# Reading a nanobody interface with a phage connector protein

The target is the phage gp6-like head-tail connector protein from Pseudomonadota.

Target sequence: MTTVTLEEAKLHMRVDHDEEDSYILGLIAAAETHVSMFLGDGLPDPMPAPVKAAVLLLVGDLYENRERQGDRTLTESTAYSMLLAPYRSMAVL

Starting nanobody, numbered sequentially along the chain: QVQLVESGGRLVQTGGSLRLSCAASGDLSGAQLLGWFRQAPGKEREFVAAILTRDDGPYYADSVAGRFTISRDNAKNTVALQMNSLKPEDTAIYYCAALVRDSGGYYSDYWGQGTQVTVSS

A model of the two together, with the target as the first chain:
């Protein structure tokens, strides 16, 4: 189960229909898994606001950048990384 | 290209208030995050507050939630940070930042020059 809801993701992406609900649910799951692996100890519960912001940015990225190039990705952004930095486990460092 | 210019940093006493402003210029059409980060002496730069432009919701670091308020004026391309109940721990250089995705899907970080905030005890 994901912590970020389908409604939150659709609001962020400004999607106002239900035709892609299964696809978006998959993107949320992928994004939360990606952030969980980056943090190293799973997602904090309750989810801190900066972590939720990072997950939403990544969902939006996956939704809009389906055929992107291999560099200057979202996860390479310093600003993005700083949202997550306080929550990284020592095992990842 | 995006340019960010901060203003409003100064010396204030503990318990005081201060408002920072960031003037943004250039092509912000792909901006995903507009916000504030800070760096205290001897520490790494850290997140303070941001607006995710797609949902307009504010997001705050735990250390400032309830004391700081971020706002955006789209007409003037400005982002402001209202800082209340200031503490010595808030002493830092405050940076305005933008995370922008271009039409090809590539991301760039843009940073201002920083404005010094000093909170005396």
């Amino acid at each position: 189960m994901t912590t970020v809801t389908l409604e939150e993701a659709k609001l962020h992406m400004r999607v106002d229909h239900d035709e892609e609900d299964s696809y978006i649910l998959g993107l949320i799951a992928a994004a939360e898994t990606h952030v969980s692996m980056f943090l190293g100890d799973g997602l904090p519960d309750p989810m801190p606001a900066p972590v939720k912001a990072a997950v939403l940015l990544l969902v939006g990225d996956l939704y809009e950048n389906r055929e992107r190039q291999g560099d200057r990705t979202l996860t390479e952004s310093t600003a993005y990384s700083m949202l997550l930095a306080p929550y990284r486990s020592m095992a990842v460092l | 290209q995006v340019q960010l210019v901060e203003s409003g940093g100064r010396l204030v006493q503990t318990g005081g208030s201060l408002r920072l402003s960031c003037a943004a210029s250039g092509d912000l059409s792909g901006a995903q995050l507009l916000g504030w980060f800070r760096q205290a002496p001897g520490k790494e730069r850290e997140f303070v507050a941001a607006i995710l432009t797609r949902d307009d919701g504010p997001y705050y670091a735990d250390s400032v939630a309830g004391r700081f308020t971020i706002s955006r004026d789209n007409a003037k391309n400005t982002v402001a940070l209202q800082m209340n109940s200031l503490k010595p721990e808030d002493t830092a250089i405050y940076y305005c930042a933008a995370l922008v995705r271009d039409s090809g899907g590539y991301y760039s970080d843009y940073w201002g020059q920083g404005t010094q905030v000093t909170v005396s005890s």

Nothing here is measured; every structure and outcome is a computed prediction.

## Side chains of CDR2 and CDR3

Binder R54 (CDR2) and R101 (CDR3) both form salt bridges with target E64, and R54 also contacts target H12 and R14. How does binding shift, if at all, with R54V + R101N?

Result: Predicted binding shifts downward, so the starting design remains the current lead. V54 rests against target H12 and R14, while N101 grazes target N65. Losing both salt bridges may explain the drop.

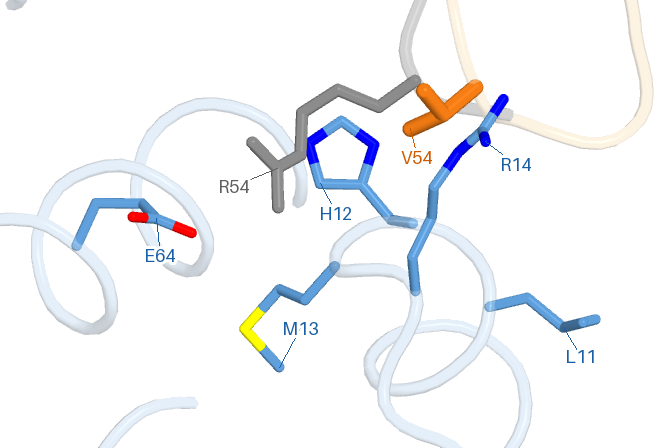
R54V near target H12, R14 and E64, with the old side chain gray, the new one orange and target residues blue. Throughout, dashed lines are the polar contacts of just the one model drawn; the text goes by what most predictions agree on, which may be fewer bonds.

Binder S108 in CDR3 hydrogen-bonds to target R72. What is the binding consequence of S108D?

Result: Essentially unaltered predicted binding, and the swap is not kept. D108 forms a salt bridge with target R72, apparently worth no more than the hydrogen bond.

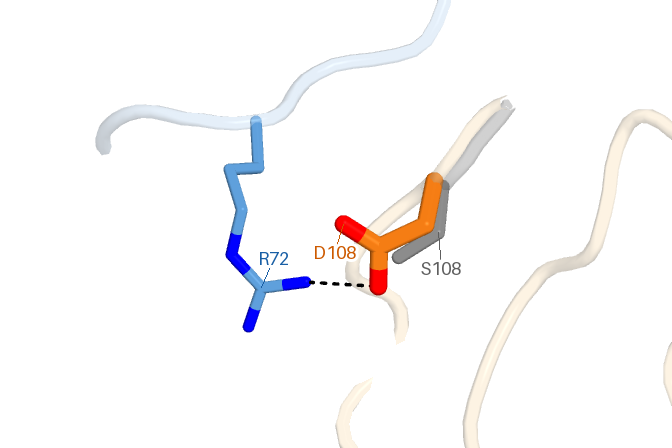
S108D beside target R72.

In CDR3, L99 brushes target L57, L74 and S77, while D109 hydrogen-bonds to target S77 and the T78 backbone. Should you expect L99P + D109A to leave binding intact, or change it?

Result: Expect a large change for the worse. The mutant has no reliable modelled pose. Alanine cannot make those side-chain bonds, and proline may distort the loop.

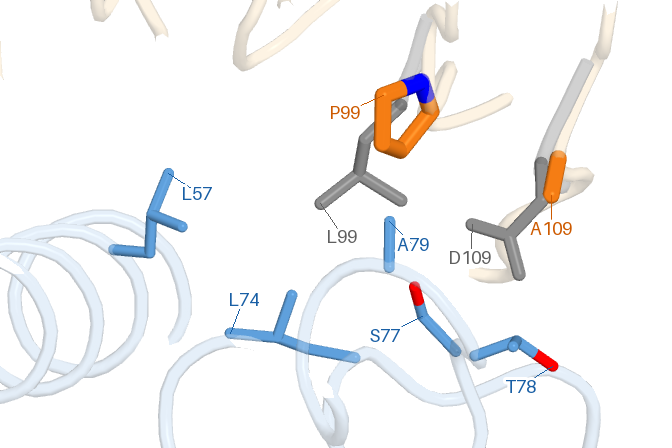
D109A and L99P laid onto the earlier design's pose, near target L57, L74, S77 and T78.

Binder D102 in CDR3 only skims target R72. Would D102Q make the binder better?

Result: Probably not; it is predicted to be worse. Q102 makes no lasting contact, binder Y106 leaves target D71, and binder S108 loses its bond to target R72. The aspartate may help position the loop.

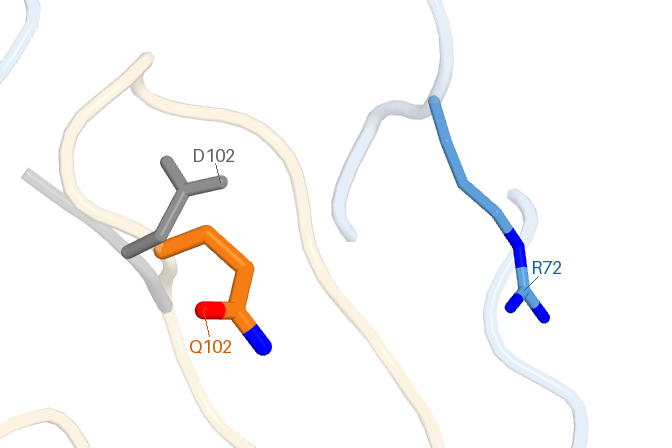
D102Q near target R72.

In CDR3, R101 pairs with target E64, Y107 hydrogen-bonds to target D61 and lies against T73 and L74, and S108 bonds to target R72. Which way, if any, does R101W + Y107G + S108V shift binding?

Result: It shifts downward in the prediction. W101 reaches target D61 and L74, but G107 and V108 make no stable contact. The new packing probably cannot repay the lost polar bonds.

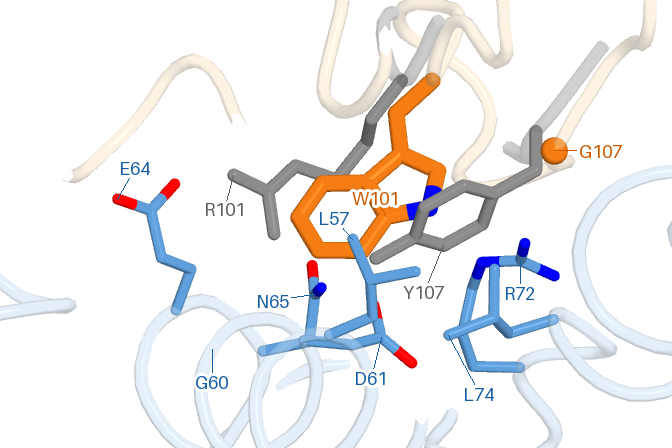
R101W and Y107G among target D61, E64, R72 and L74.

## Loops facing the target's helices

Binder L33 in CDR1 lightly touches target L57 and L83. What does L33K mean for binding?

Result: Greatly reduced predicted binding, with no dependable pose. A charged lysine probably suits these nonpolar neighbours poorly, although it might also disturb the nanobody itself.

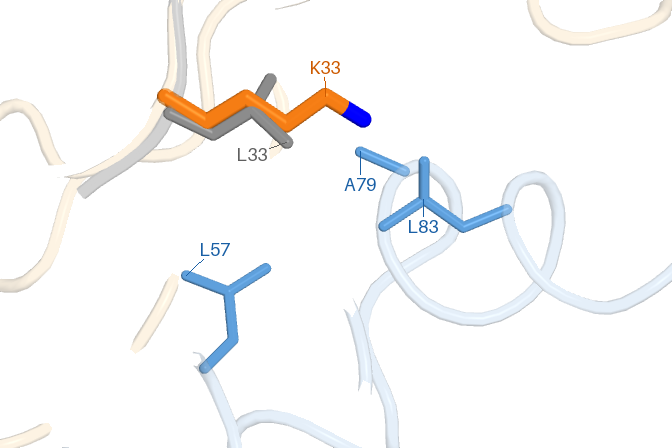
L33K near target L57, A79 and L83.

Binder L52 in CDR2 nestles against target H12, A53, L56 and L57, while binder D109 bonds to target S77 and T78. Should L52S + D109E preserve binding or alter it?

Result: Alter it, much for the worse by prediction, leaving no convincing pose. Serine offers little hydrophobic surface, and glutamate may be too long for aspartate's hydrogen bonds; either could be responsible.

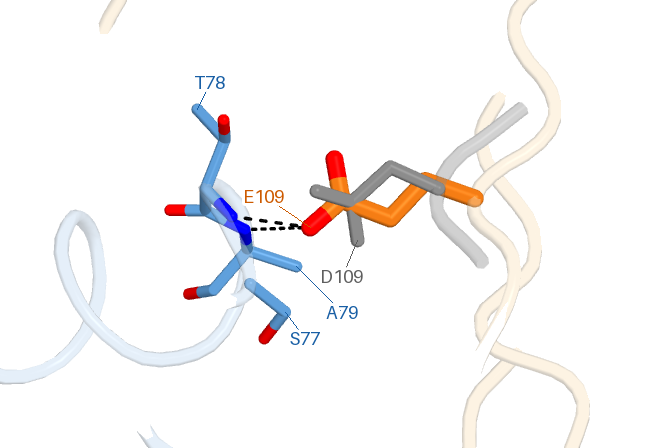
D109E beside target S77, T78 and A79.

Binder T53 in CDR2 grazes target R14, binder R101 pairs with target E64, and binder Y107 bonds to target D61 and the R72 backbone. Would T53D + R101L + Y107D improve the binder?

Result: Probably not; it looks far worse in the prediction. D53 still grazes target R14, both salt bridges to target E64 vanish, and D107 sits near target D61. Adding negative charge while removing arginine plausibly suits this acidic patch badly.

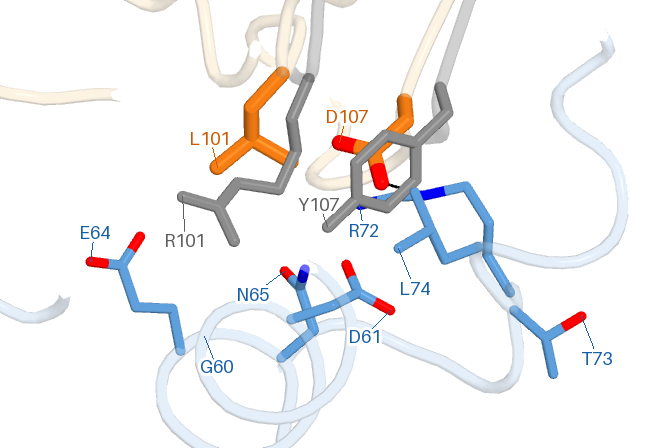
Y107D and R101L near target D61, E64, N65 and L74.

Binder R54 and R101 pair with target E64, and binder L99 skims target L57, L74 and S77. How does binding respond to R54L + L99Q + R101F?

Result: Predicted binding falls sharply. L54 meets target R14, Q99 hydrogen-bonds to target S77, and F101 leans on target N65. These gains seem too small to replace the salt bridges and the bonds that binder Y107 and S108 lose with target R72.

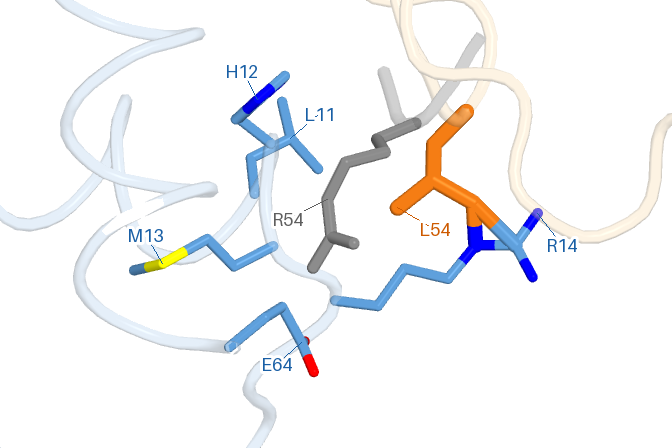
R54L near target H12, R14 and E64.

Binder L33 brushes target L57 and L83, G105 in CDR3 brushes target N65 and R72, and binder D109 bonds to target S77 and T78. What follows for binding from L33W + G105D + D109L?

Result: Much weaker predicted binding, with no trustworthy pose. Leucine cannot reproduce aspartate's hydrogen bonds and tryptophan may crowd its site, but the three effects cannot be separated.

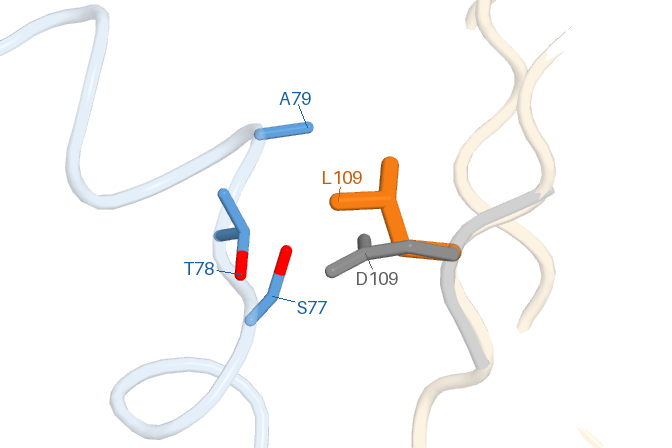
D109L laid onto the earlier design's pose, beside target S77, T78 and A79.

## CDR2 and the middle of CDR3

Binder R54 contacts target H12, R14 and E64, while binder Y107 bonds to target D61 and rests on T73 and L74. Would you expect R54G + Y107D to leave binding as it is?

Result: No, expect a change for the better; this mutant becomes the current lead. G54 makes only glancing contacts, but binder D55 gains a backbone bond with target L11 and a salt bridge with R14. D107 hydrogen-bonds to target T73 and L74, despite the like charge of target D61. Glycine may let CDR2 settle differently, though neither swap is tested alone.

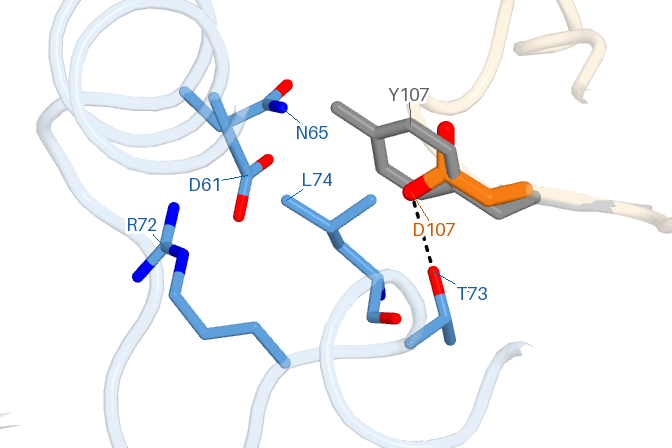
Y107D among target D61, T73 and L74.

In the current lead's CDR3, the G104 backbone bonds to target R68, Y106 lies against target T73, and S108 has no regular partner. Would G104R + Y106N + S108D make a better binder?

Result: Probably not; the prediction is worse. R104 bonds to the target's backbone at G70, N106 does so at D71 and R72, and D108 pairs with target R72. Binder D107 trades its bond to target T73 for one to R72. These contacts do not readily explain the decline.

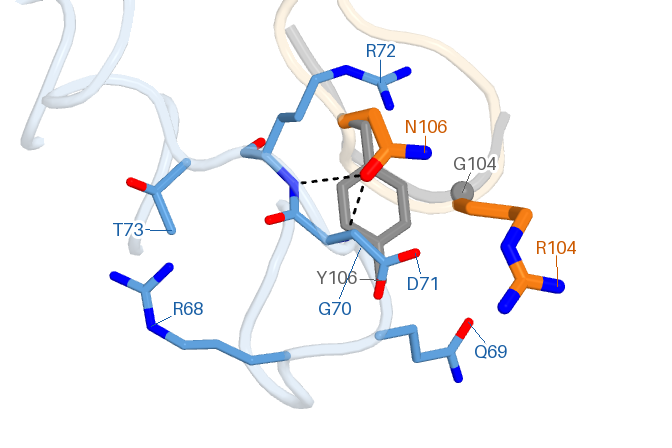
Y106N and G104R along target residues R68 to T73.

With binder G104 bonded to target R68 and binder S108 unengaged, how does binding shift with just G104R + S108D?

Result: Downward, by prediction. D108 pairs with target R72, but R104 merely brushes target N65, and binder D107 loses its bond to the target L74 backbone. The salt bridge may pull the loop away from other contacts.

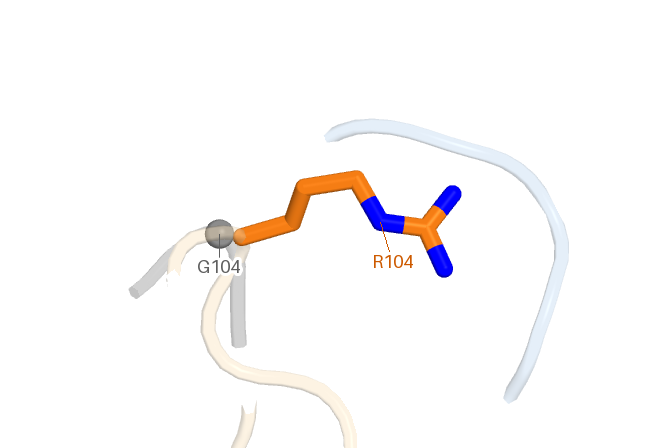
G104R, with no target residue close enough to draw.

In CDR2, G54 skims target L11, H12 and R14, D56 hydrogen-bonds to target H12, and Y59 covers target A49, K52, A53 and L56. How would you summarise the effect of G54D + D56A + Y59A?

Result: Strongly reduced predicted binding. D54 remains marginal, A56 only grazes target L56, and A59 reaches just target A49 and P50. Binder D55 also leaves target L11. Lost aromatic packing and a shifted loop may both contribute.

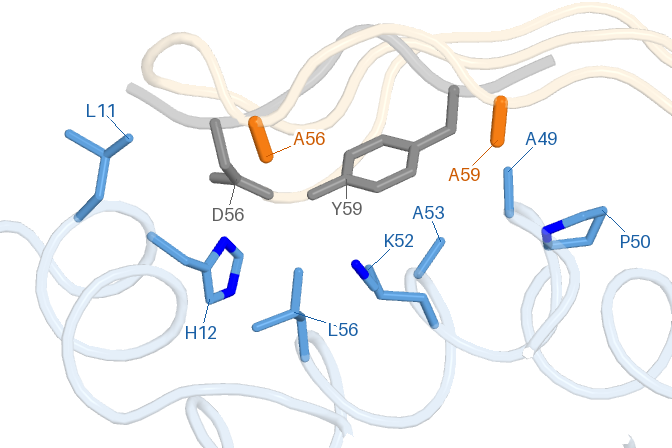
Y59A and D56A near target H12, A49, P50, A53 and L56.

Binder A31 in CDR1 has no lasting contact, binder G104 bonds to target R68, and binder D107 bonds to target T73 and L74 near D61. Should A31V + G104R + D107Y leave binding intact, or change it?

Result: Change it, with a predicted improvement that makes this the current lead. V31 stays unengaged and R104 keeps the backbone bond. Y107 hydrogen-bonds to target D61 and packs against D61, T73 and L74, while binder R101 regains packing with target E64. Relieving charge repulsion may help, but no swap is isolated.

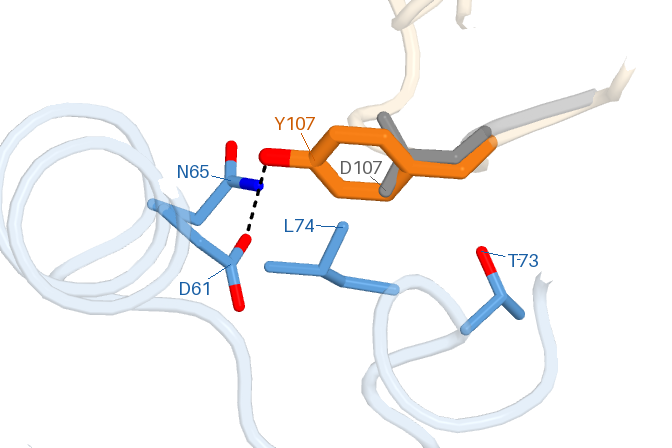
D107Y among target D61, N65, T73 and L74.

Binder S108 still has no consistent target partner. Would S108D improve this current lead?

Result: Probably not; predicted binding is weaker. D108 pairs with target R72, while binder R104 loses its backbone bond to target R68. The charge pair seems to bring too little to offset that loss.

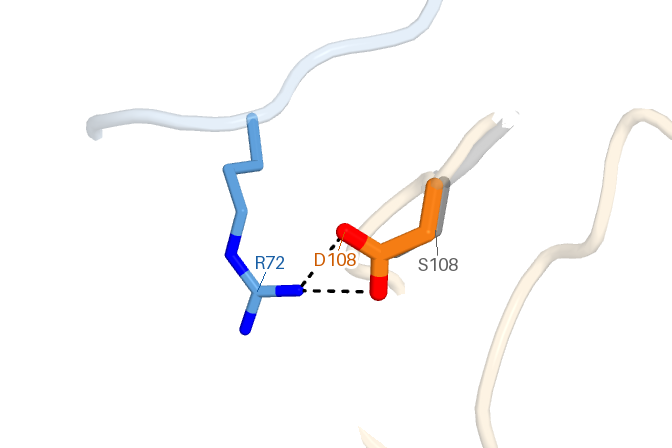
S108D next to target R72.

## Around target L11 and R72

Binder G57 in CDR2 makes no persistent target contact. Does binding shift with G57L?

Result: It shifts upward in the prediction, and the mutant becomes the current lead. The new leucine only brushes target L11. Binder L52 moves from target H12 to L56, and the G54 backbone bonds to target R14, while binder D55 loses its salt bridge and D56 its bond to target H12. The benefit may come from reshaping the loop.

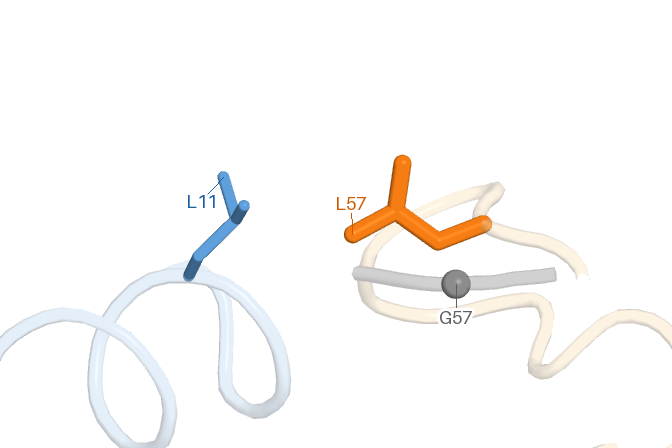
G57L beside target L11.

Binder G54 bonds to target R14, binder L57 brushes target L11, and binder Y106 grazes target D71. What is the consequence of G54R + L57S + Y106D?

Result: Greatly reduced predicted binding, so the current lead stands. R54 regains its salt bridge with target E64, S57 is unengaged, and D106 bonds to the target backbone at D71 and R72. However, binder L52, T53 and D55 lose contacts with target L56, R14 and L11 respectively, suggesting a poorer CDR2 fit.

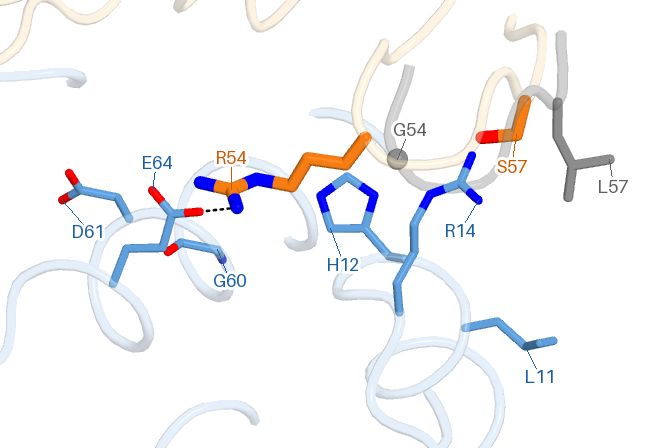
G54R and L57S near target L11, H12, R14, G60 and E64.

## The whole interface

The best design carries A31V + R54G + G57L + G104R. It has a confidently modelled interface and is predicted to be far better than the start.

Final sequence: QVQLVESGGRLVQTGGSLRLSCAASGDLSGVQLLGWFRQAPGKEREFVAAILTGDDLPYYADSVAGRFTISRDNAKNTVALQMNSLKPEDTAIYYCAALVRDSRGYYSDYWGQGTQVTVSS

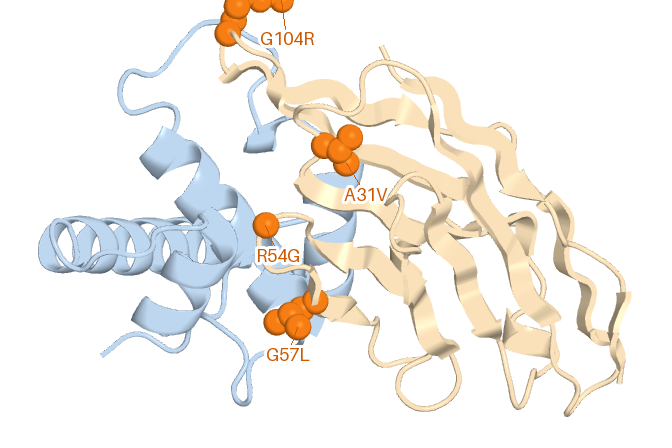
The final complex, with the target pale blue, the binder pale orange and side chains that differ from the start as orange spheres.

The predictions favor nonpolar and aromatic side chains against the target's helices. Binder L52 and Y59 cover target A53 and L56. Framework F37, F47 and W111, never swapped here, cover the patch around target A79, M82 and L83.

In CDR3, they favor aspartate at 109 for hydrogen bonds to target S77 through A79, arginine at 101 beside target E64, and tyrosine at 107 against target D61 and L74, although aspartate can be tolerated there. These preferences, like those at 52 and 59, rest on combined swaps. In CDR2, they favor glycine at 54 with leucine at 57, where the binder backbone bonds to target R14.

They disfavor lysine at binder position 33, glutamine at 102, and every tested mutant replacing R101 or D109. Aspartate at 108 repeatedly forms a salt bridge with target R72 yet appears in no improved mutant, so judge a new contact by what the rest of the loop may give up.